# Antibody Fv mutations against a Mesorhizobium HNH endonuclease

The target is an HNH endonuclease from an unclassified Mesorhizobium, possibly a single domain of it.

Target sequence: MEKRAAHVAVYRAIRSGKLTRGCCEVCGSEKNVDAHHAVEIDSEAYSKPLDSIVWLCRSHHRRLHSRLRKQGGAA

Starting Fv: VH: QVQLVQSGAEVKKPGSSVKVSCKASGGSLLNYKVSWVRQAPGQGLEWMGGIYLLLDYANYAQKFQGRVTITADESTSTAYMELSSLRSEDTAVYYCARGYLLLLRGGMSVWGKGTTVTVSS VL: QSVLTQPPSVSAAPGQKVTISCSGSSSNIGSEAVSWYQQLPGTAPKLLIYDNSKRPSGIPDRFSGSKSGTSATLGITGLQTGDEADYYCGTNDYSSGARGVFGGGTKLTVL

Predicted starting complex, target first:
Amino acid sequence: MEKRAAHVAVYRAIRSGKLTRGCCEVCGSEKNVDAHHAVEIDSEAYSKPLDSIVWLCRSHHRRLHSRLRKQGGAA
Amino acid sequence: QVQLVQSGAEVKKPGSSVKVSCKASGGSLLNYKVSWVRQAPGQGLEWMGGIYLLLDYANYAQKFQGRVTITADESTSTAYMELSSLRSEDTAVYYCARGYLLLLRGGMSVWGKGTTVTVSS
Amino acid sequence: QSVLTQPPSVSAAPGQKVTISCSGSSSNIGSEAVSWYQQLPGTAPKLLIYDNSKRPSGIPDRFSGSKSGTSATLGITGLQTGDEADYYCGTNDYSSGARGVFGGGTKLTVL
């Protein structure tokens, strides 16, 4: 529930111009960049949906989720 | 309290390589980015590169591309920086620093004490 | 020279206030969070301010940070002789990939 609300808040903020999509934090790519809420570092990330954004390209975002799954936790 | 423990001082000849280690004590490096930052005598801080341990992804400042390799061992919570083809201008203190992997907004919150590398003939 | 510009030195008397500027561009300060680092003589740098204005635990509130446009400012009030150090701003720069960058540093002298 909170995760879905956070994604909606980000989506609306981008469409309205309140938030500008950043570059991938890992590689600097501007292509296929998604917002990631890093609950693995900040358990309250979804309750602060515009403050806890990490921008990741799809490639690094998928790698991150794969690695977090290997650690036995869900992100 | 996490501490970053770096390997000891090195004296090297031009053309050789040096490998500096950075081990986390009382914590982990896994969910963090480790950066390597050097400081020549009387000079400012210079970012060399960093590694995202969880992603096994390293990036480098253009100046050092091709001469520096940054790696890590997750099981020992240790990061390494190897600088090859050493020159006298590589004489510096080399720091490792840990910042949050995905919240670069947190800066480099934990620093090692530095490793002095002296390059002389 | 760094892409982040800091004054080379500042000075003031104990108890006074100083500010240290850090000027960058849209590819760094304009789009990324700024951190400030204190380096006491002969020691490793220490994180002083992160995310433009936040203080780590143990950093007194007489240290403050702010950012406007492509510039950032470190403020220090109630200066103490122990504040005599080099101060660096740092951020990410995306002009040629994701890379860390530091300002050239500012030496603070306390009378």

Nothing here is measured; every structure and every effect on binding is a prediction.

## CDR-H2 and the surface around target Val26

The first candidate changes VH asparagine 59 to tryptophan and VL serine 31 to arginine (each chain is numbered sequentially). The asparagine only grazes target Val26, and the serine has no lasting contact. In a word, the prediction is better, and the pair becomes the running best. VH Trp59 packs against Val26 and hydrogen-bonds to its backbone, while VL Arg31 just brushes target Cys23. VH Tyr52 trades target Glu25 and Val26 for Leu64. The indole, both a broad surface and a hydrogen-bond donor, is the likelier contributor, but neither mutation is tested alone.

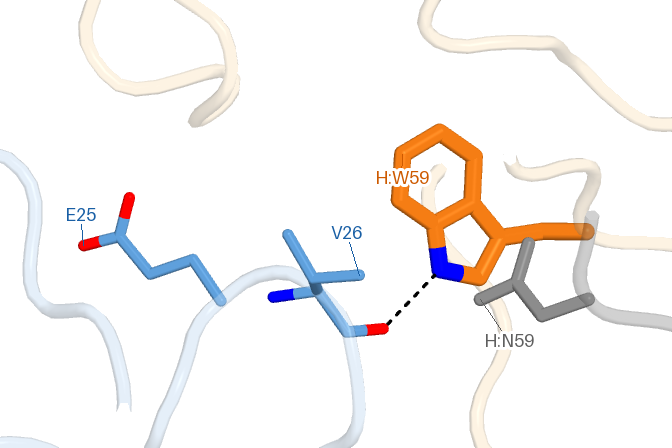
VH asparagine 59 to tryptophan near target Glu25 and Val26, with the old side chain gray, the new one orange and target residues blue. The close-ups each come from a single predicted structure, whose polar contacts are dashed; the text follows the consensus of the predictions, so the two can differ.

Next, VH tyrosine 52 to phenylalanine removes the hydroxyl from a ring resting on target Leu64. This variant is predicted to bind about as tightly as the running best, which stays in place. The phenylalanine keeps the Leu64 contact, suggesting that the hydroxyl adds little, although VL Tyr94 loses a hydrogen bond to target Glu30.

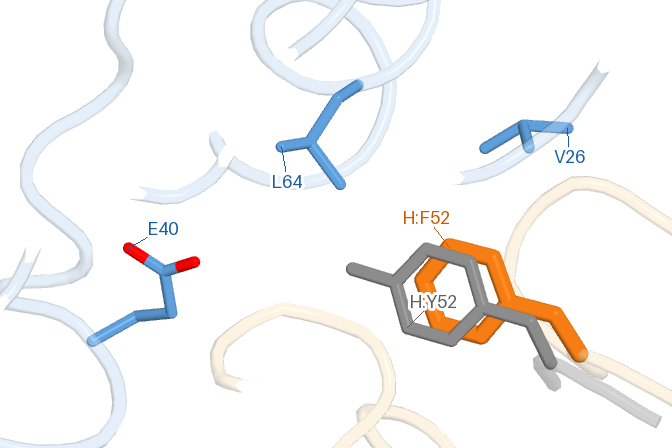
VH tyrosine 52 to phenylalanine, with target Val26, Glu40 and Leu64.

VH tryptophan 59 to lysine is paired with VH arginine 105 to phenylalanine. The tryptophan holds target Val26, and the arginine hydrogen-bonds to the backbone of target Asp51. Once both are in the sequence, predicted affinity is far lower. Neither new side chain finds a stable contact, and new polar links from VL to target Glu25 and Glu30 evidently do not compensate. Either loss could be responsible.

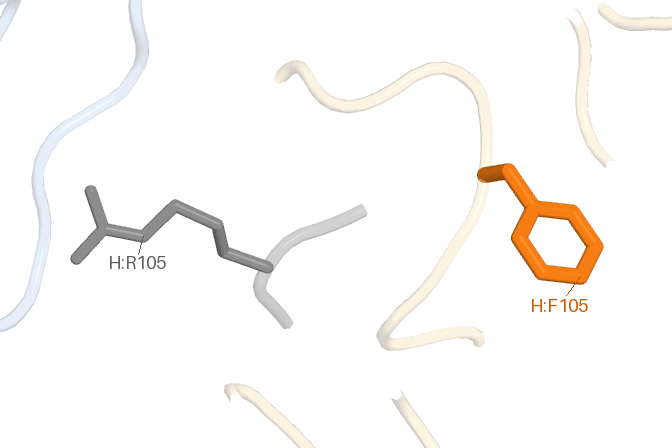
VH arginine 105 to phenylalanine, with the old binder laid onto the new pose and no target residue near enough to draw.

Another candidate combines VH tyrosine 57 to histidine with VL lysine 54 to methionine. The tyrosine lies against target Val26, and the lysine sits at the margin of target Asp51. The computed verdict is much worse. No reliable binding arrangement emerges, so the effects of a smaller, more polar ring and a lost charge cannot be separated.

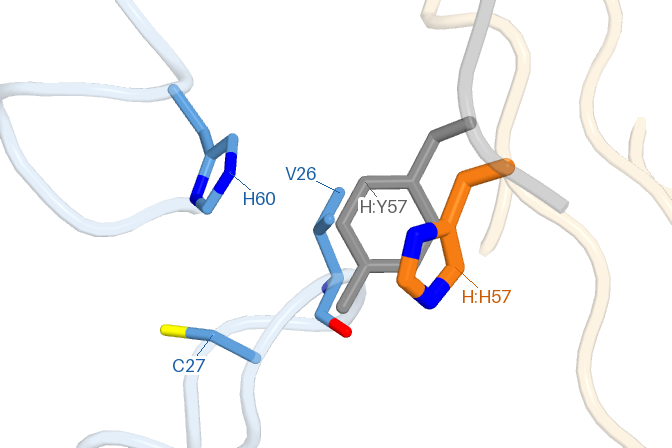
VH tyrosine 57 to histidine, with target Val26, Cys27 and His60.

## The target helix and the Asp51 edge

VH leucine 55 to tyrosine alters a residue that packs against target His60 and Arg63 and hydrogen-bonds to Arg63 through its backbone. Taken alone, this mutation is expected to weaken binding greatly relative to the running best. The model cannot place the Fv with confidence. A long, rigid aromatic side chain may fit poorly against this helix.

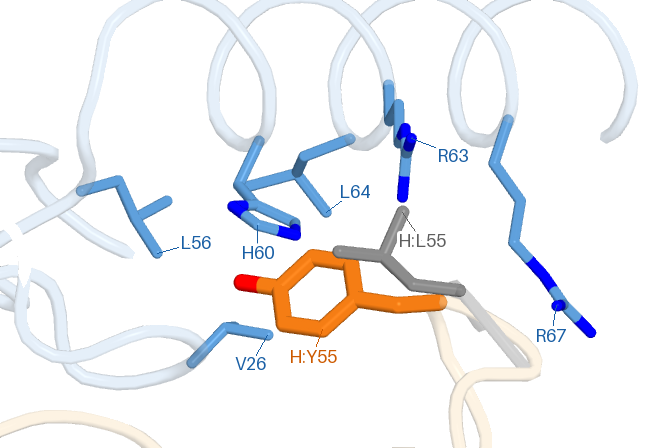
VH leucine 55 to tyrosine, with target Val26, His60, Arg63, Leu64 and Arg67.

The same helix contact is changed by VH leucine 55 to tryptophan, alongside VL aspartate 51 to glutamate at a position with no persistent target contact. With both present, modelled affinity is far lower. The tryptophan reaches target Val26, His60 and Arg63, but the Fv shifts. VH loses contacts with target Glu40, Ile41 and Gln71, and VL Lys54 approaches the like-charged target Lys48. Excess bulk would agree with the tyrosine result, though the VL mutation may contribute.

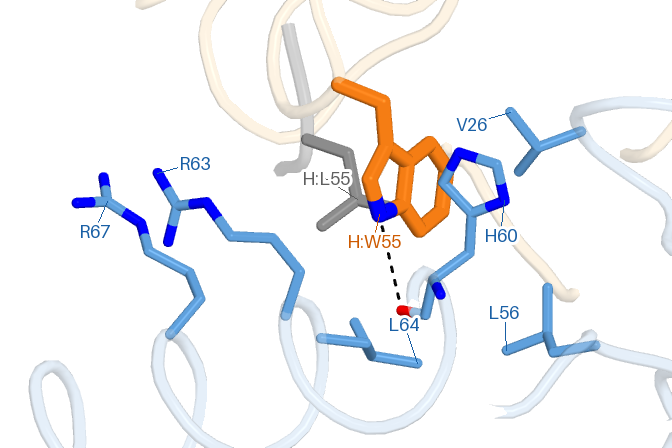
VH leucine 55 to tryptophan, with target Val26, His60, Arg63, Leu64 and Arg67.

VL lysine 54 to glutamate reverses a charge in slight contact with target Asp51. The prediction, in short, is much worse. The glutamate makes no sustained contact, although VL Arg31 gains a salt bridge to target Glu30. Repulsion from Asp51 is plausible, but so faint an original contact does not fully explain the size of the drop.

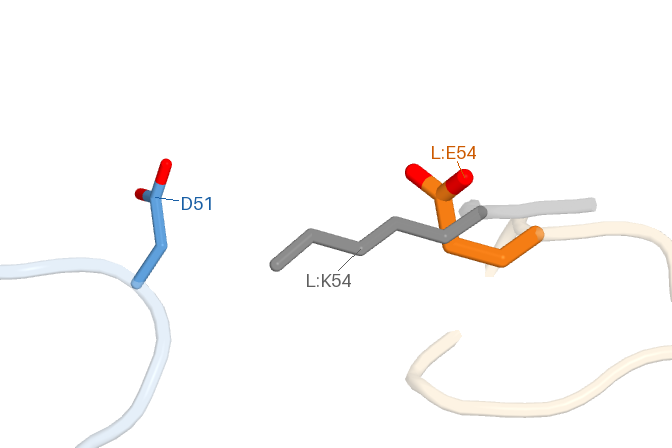
VL lysine 54 to glutamate, with target Asp51.

## CDR-H1 and the target Glu40–Ile41 loop

VH asparagine 31 to tyrosine replaces a residue that touches target Glu40 and hydrogen-bonds to target Gln71. This variant is predicted to bind more tightly than the running best, and it takes over that role. The tyrosine gives up the hydrogen bond but packs against target Glu40, Ile41 and Leu68, while VL Lys54 forms a salt bridge with target Asp51. The ring probably helps by spanning nonpolar surface on both loop and helix.

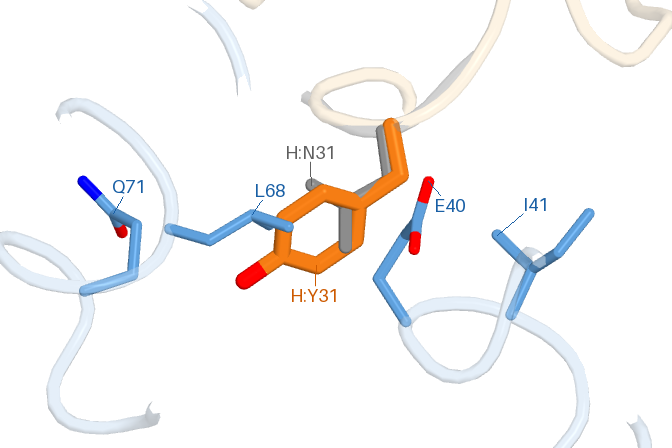
VH asparagine 31 to tyrosine, with target Glu40, Ile41, Leu68 and Gln71.

## CDR-H2 and CDR-H3 across the helix and strands

VH tyrosine 57 to serine comes with VH arginine 105 to tyrosine. The original tyrosine packs on target Val26, and the arginine skims target Glu25, Ile53 and Trp55. With these two in the sequence, predicted affinity is lower. VH Ser57 scarcely reaches Val26, whereas VH Tyr105 hydrogen-bonds to target Asp42 and lies against Asp51 and Ser52. VL Glu32 also comes close to target Glu25. Lost packing and unfavorable charge may outweigh the new contacts.

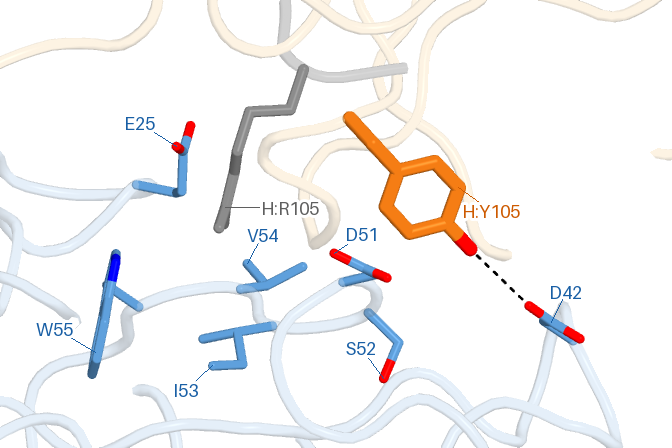
VH arginine 105 to tyrosine, with target Glu25, Asp42, Asp51, Ser52, Ile53 and Trp55.

VH leucine 55 to glycine removes the side chain that rests on target His60 and Arg63. The computed result is far worse. No dependable complex is obtained. Glycine offers no side-chain packing and may loosen the loop, so too little bulk appears as damaging here as too much.

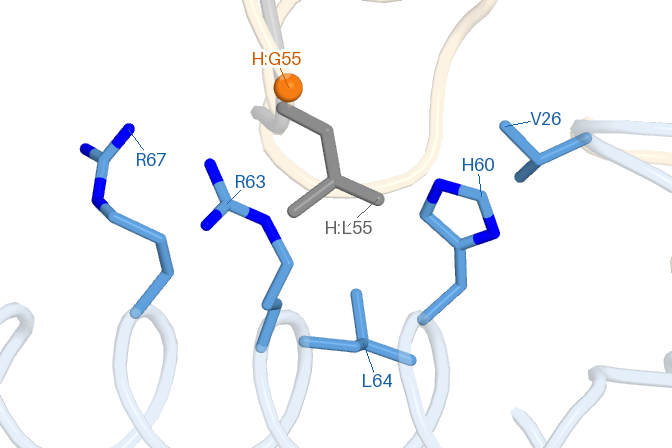
VH leucine 55 to glycine, laid onto the earlier design's pose, with target Val26, His60, Arg63, Leu64 and Arg67.

VH leucine 55 to isoleucine changes the branching at that same His60 and Arg63 contact. This variant is expected to bind about as tightly as the running best and is not carried forward. The isoleucine packs against target Val26, Arg63 and Leu64 and makes a backbone hydrogen bond to Arg63, though VL Lys54 loses its salt bridge. Together, the four substitutions suggest that the site prefers a medium-sized aliphatic group.

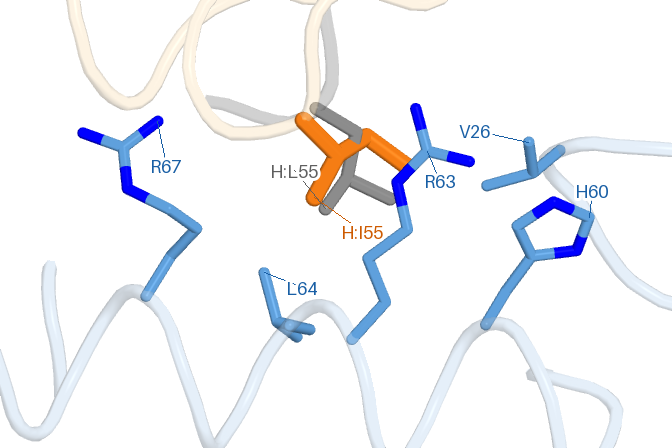
VH leucine 55 to isoleucine, with target Val26, His60, Arg63, Leu64 and Arg67.

VH leucine 53 to proline affects a residue that only brushes target Arg67. Once the proline is in place, predicted affinity is higher, giving a new running best. Its own contact remains marginal, but in CDR-H3, VH Leu102 gains packing on target Ser52, VH Leu103 on target Val54, and VH Leu104 a backbone hydrogen bond to target Glu25. Proline may stiffen CDR-H2 and so help seat the neighboring loop, an indirect effect that the contacts cannot confirm.

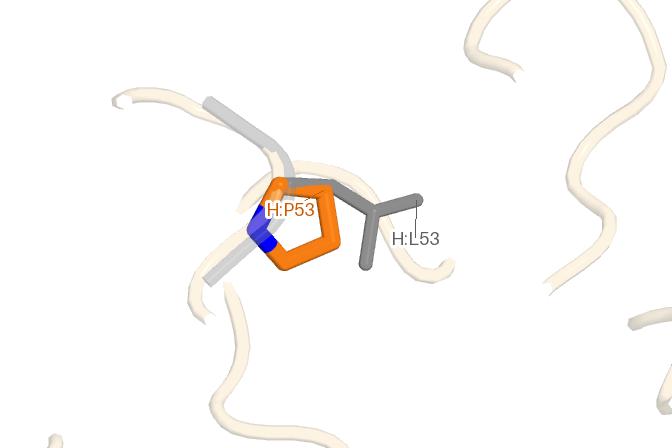
VH leucine 53 to proline, with no target residue near enough to draw.

VH leucine 104 to glycine strips the side chain from a residue that both packs against target Glu25 and hydrogen-bonds to it through the backbone. In a word, the prediction is worse. The glycine loses its hold, the Fv shifts, and the neighboring contacts with target Ser52 and Val54 disappear, although VH Tyr100 picks up target Ile41. The leucine probably steadies this whole stretch of CDR-H3.

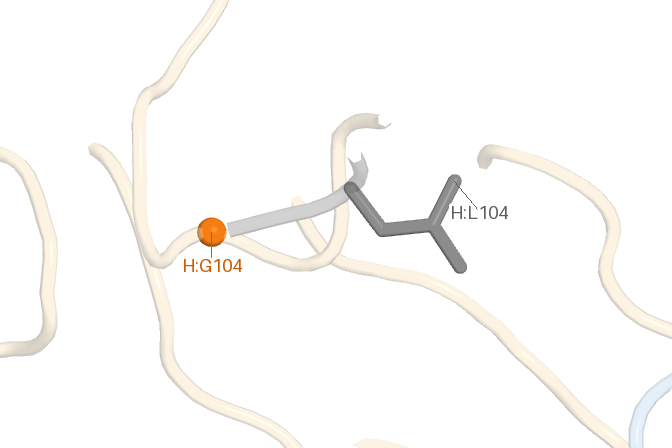
VH leucine 104 to glycine, with the old binder laid onto the new pose and no target residue near enough to draw.

VH tyrosine 57 to leucine is combined with VH leucine 103 to valine. The tyrosine covers target Val26 and Cys27, and the leucine covers target Val54. This variant is predicted to bind far less tightly than the running best. VH Leu57 contacts target Arg63 instead, and the shorter VH Val103 only grazes target Ile53 and Val54. CDR-H1 also loses some packing. Both smaller side chains leave nonpolar patches less well covered, so neither can be singled out.

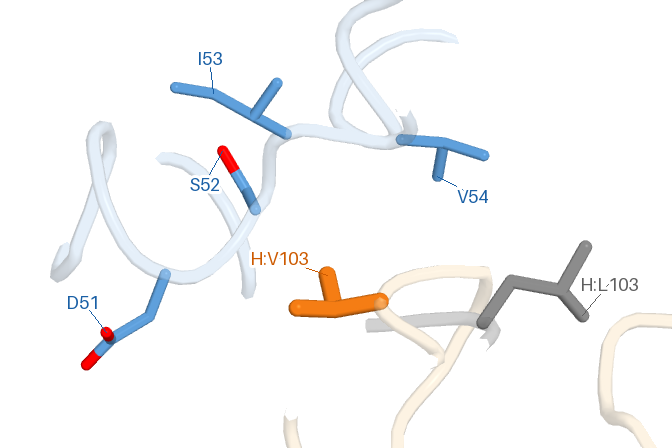
VH leucine 103 to valine, with the old binder laid onto the new pose beside target Asp51, Ser52, Ile53 and Val54.

VH glycine 106 to arginine adds a long, charged side chain at a position with no regular target contact. With the arginine present, computed affinity is far lower. It finds no partner, the Fv moves, and contacts from VH Leu55 to target His60 and from VL Arg99 to target Glu25 are lost. The loop may need glycine's small size or backbone freedom.

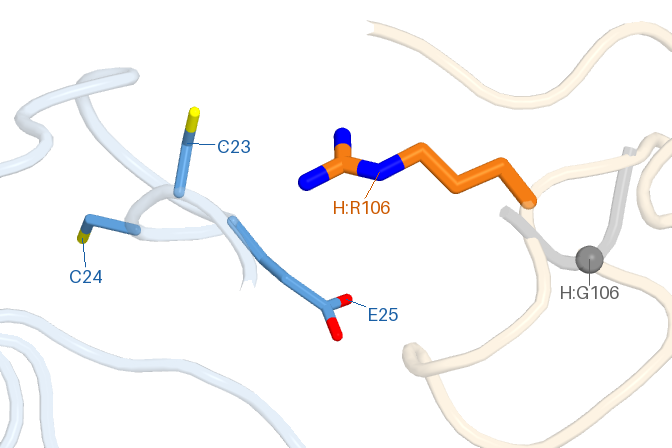
VH glycine 106 to arginine, with the old binder laid onto the new pose beside target Cys23, Cys24 and Glu25.

## What the target asks of a binder

The best design overall carries VH Tyr31, Pro53 and Trp59 together with VL Arg31. It is predicted to be far better than the starting Fv, and its interface is modelled with confidence.

Final Fv: VH: QVQLVQSGAEVKKPGSSVKVSCKASGGSLLYYKVSWVRQAPGQGLEWMGGIYPLLDYAWYAQKFQGRVTITADESTSTAYMELSSLRSEDTAVYYCARGYLLLLRGGMSVWGKGTTVTVSS VL: QSVLTQPPSVSAAPGQKVTISCSGSSSNIGREAVSWYQQLPGTAPKLLIYDNSKRPSGIPDRFSGSKSGTSATLGITGLQTGDEADYYCGTNDYSSGARGVFGGGTKLTVL

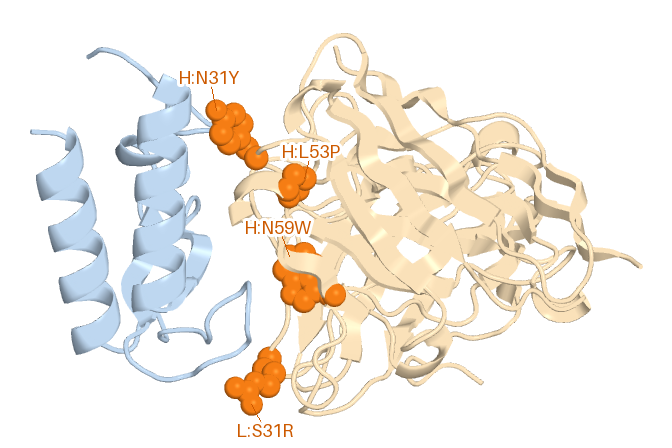
The whole final complex, with the target pale blue, the binder pale orange and the side chains that differ from the start as orange spheres.

The predictions favor aromatic cover for the target's nonpolar loop surfaces. VH Tyr31 bridges target Ile41 and Leu68, while VH Tyr52, Tyr57 and Trp59 surround target Val26. Phenylalanine serves about equally at VH 52. Every candidate replacing VH Tyr57 or Trp59 fares worse, though always with a second mutation present.

Along the target helix, the models favor leucine or isoleucine at VH 55 and proline at VH 53. The untested VH Leu54 and Glu74 also engage this helix, both at target Arg67. In CDR-H3, VH leucines 102 to 104 cover target Ser52, Val54 and Glu25, and glycine is preferred to arginine at VH 106. Positive charge appears to suit the acidic edges, where VL Lys54 pairs with target Asp51 and VH Arg105 with target Glu25.

The predictions argue against aromatic bulk or glycine at VH 55, negative charge at VL 54, and changes that unseat CDR-H3, such as glycine at VH 104.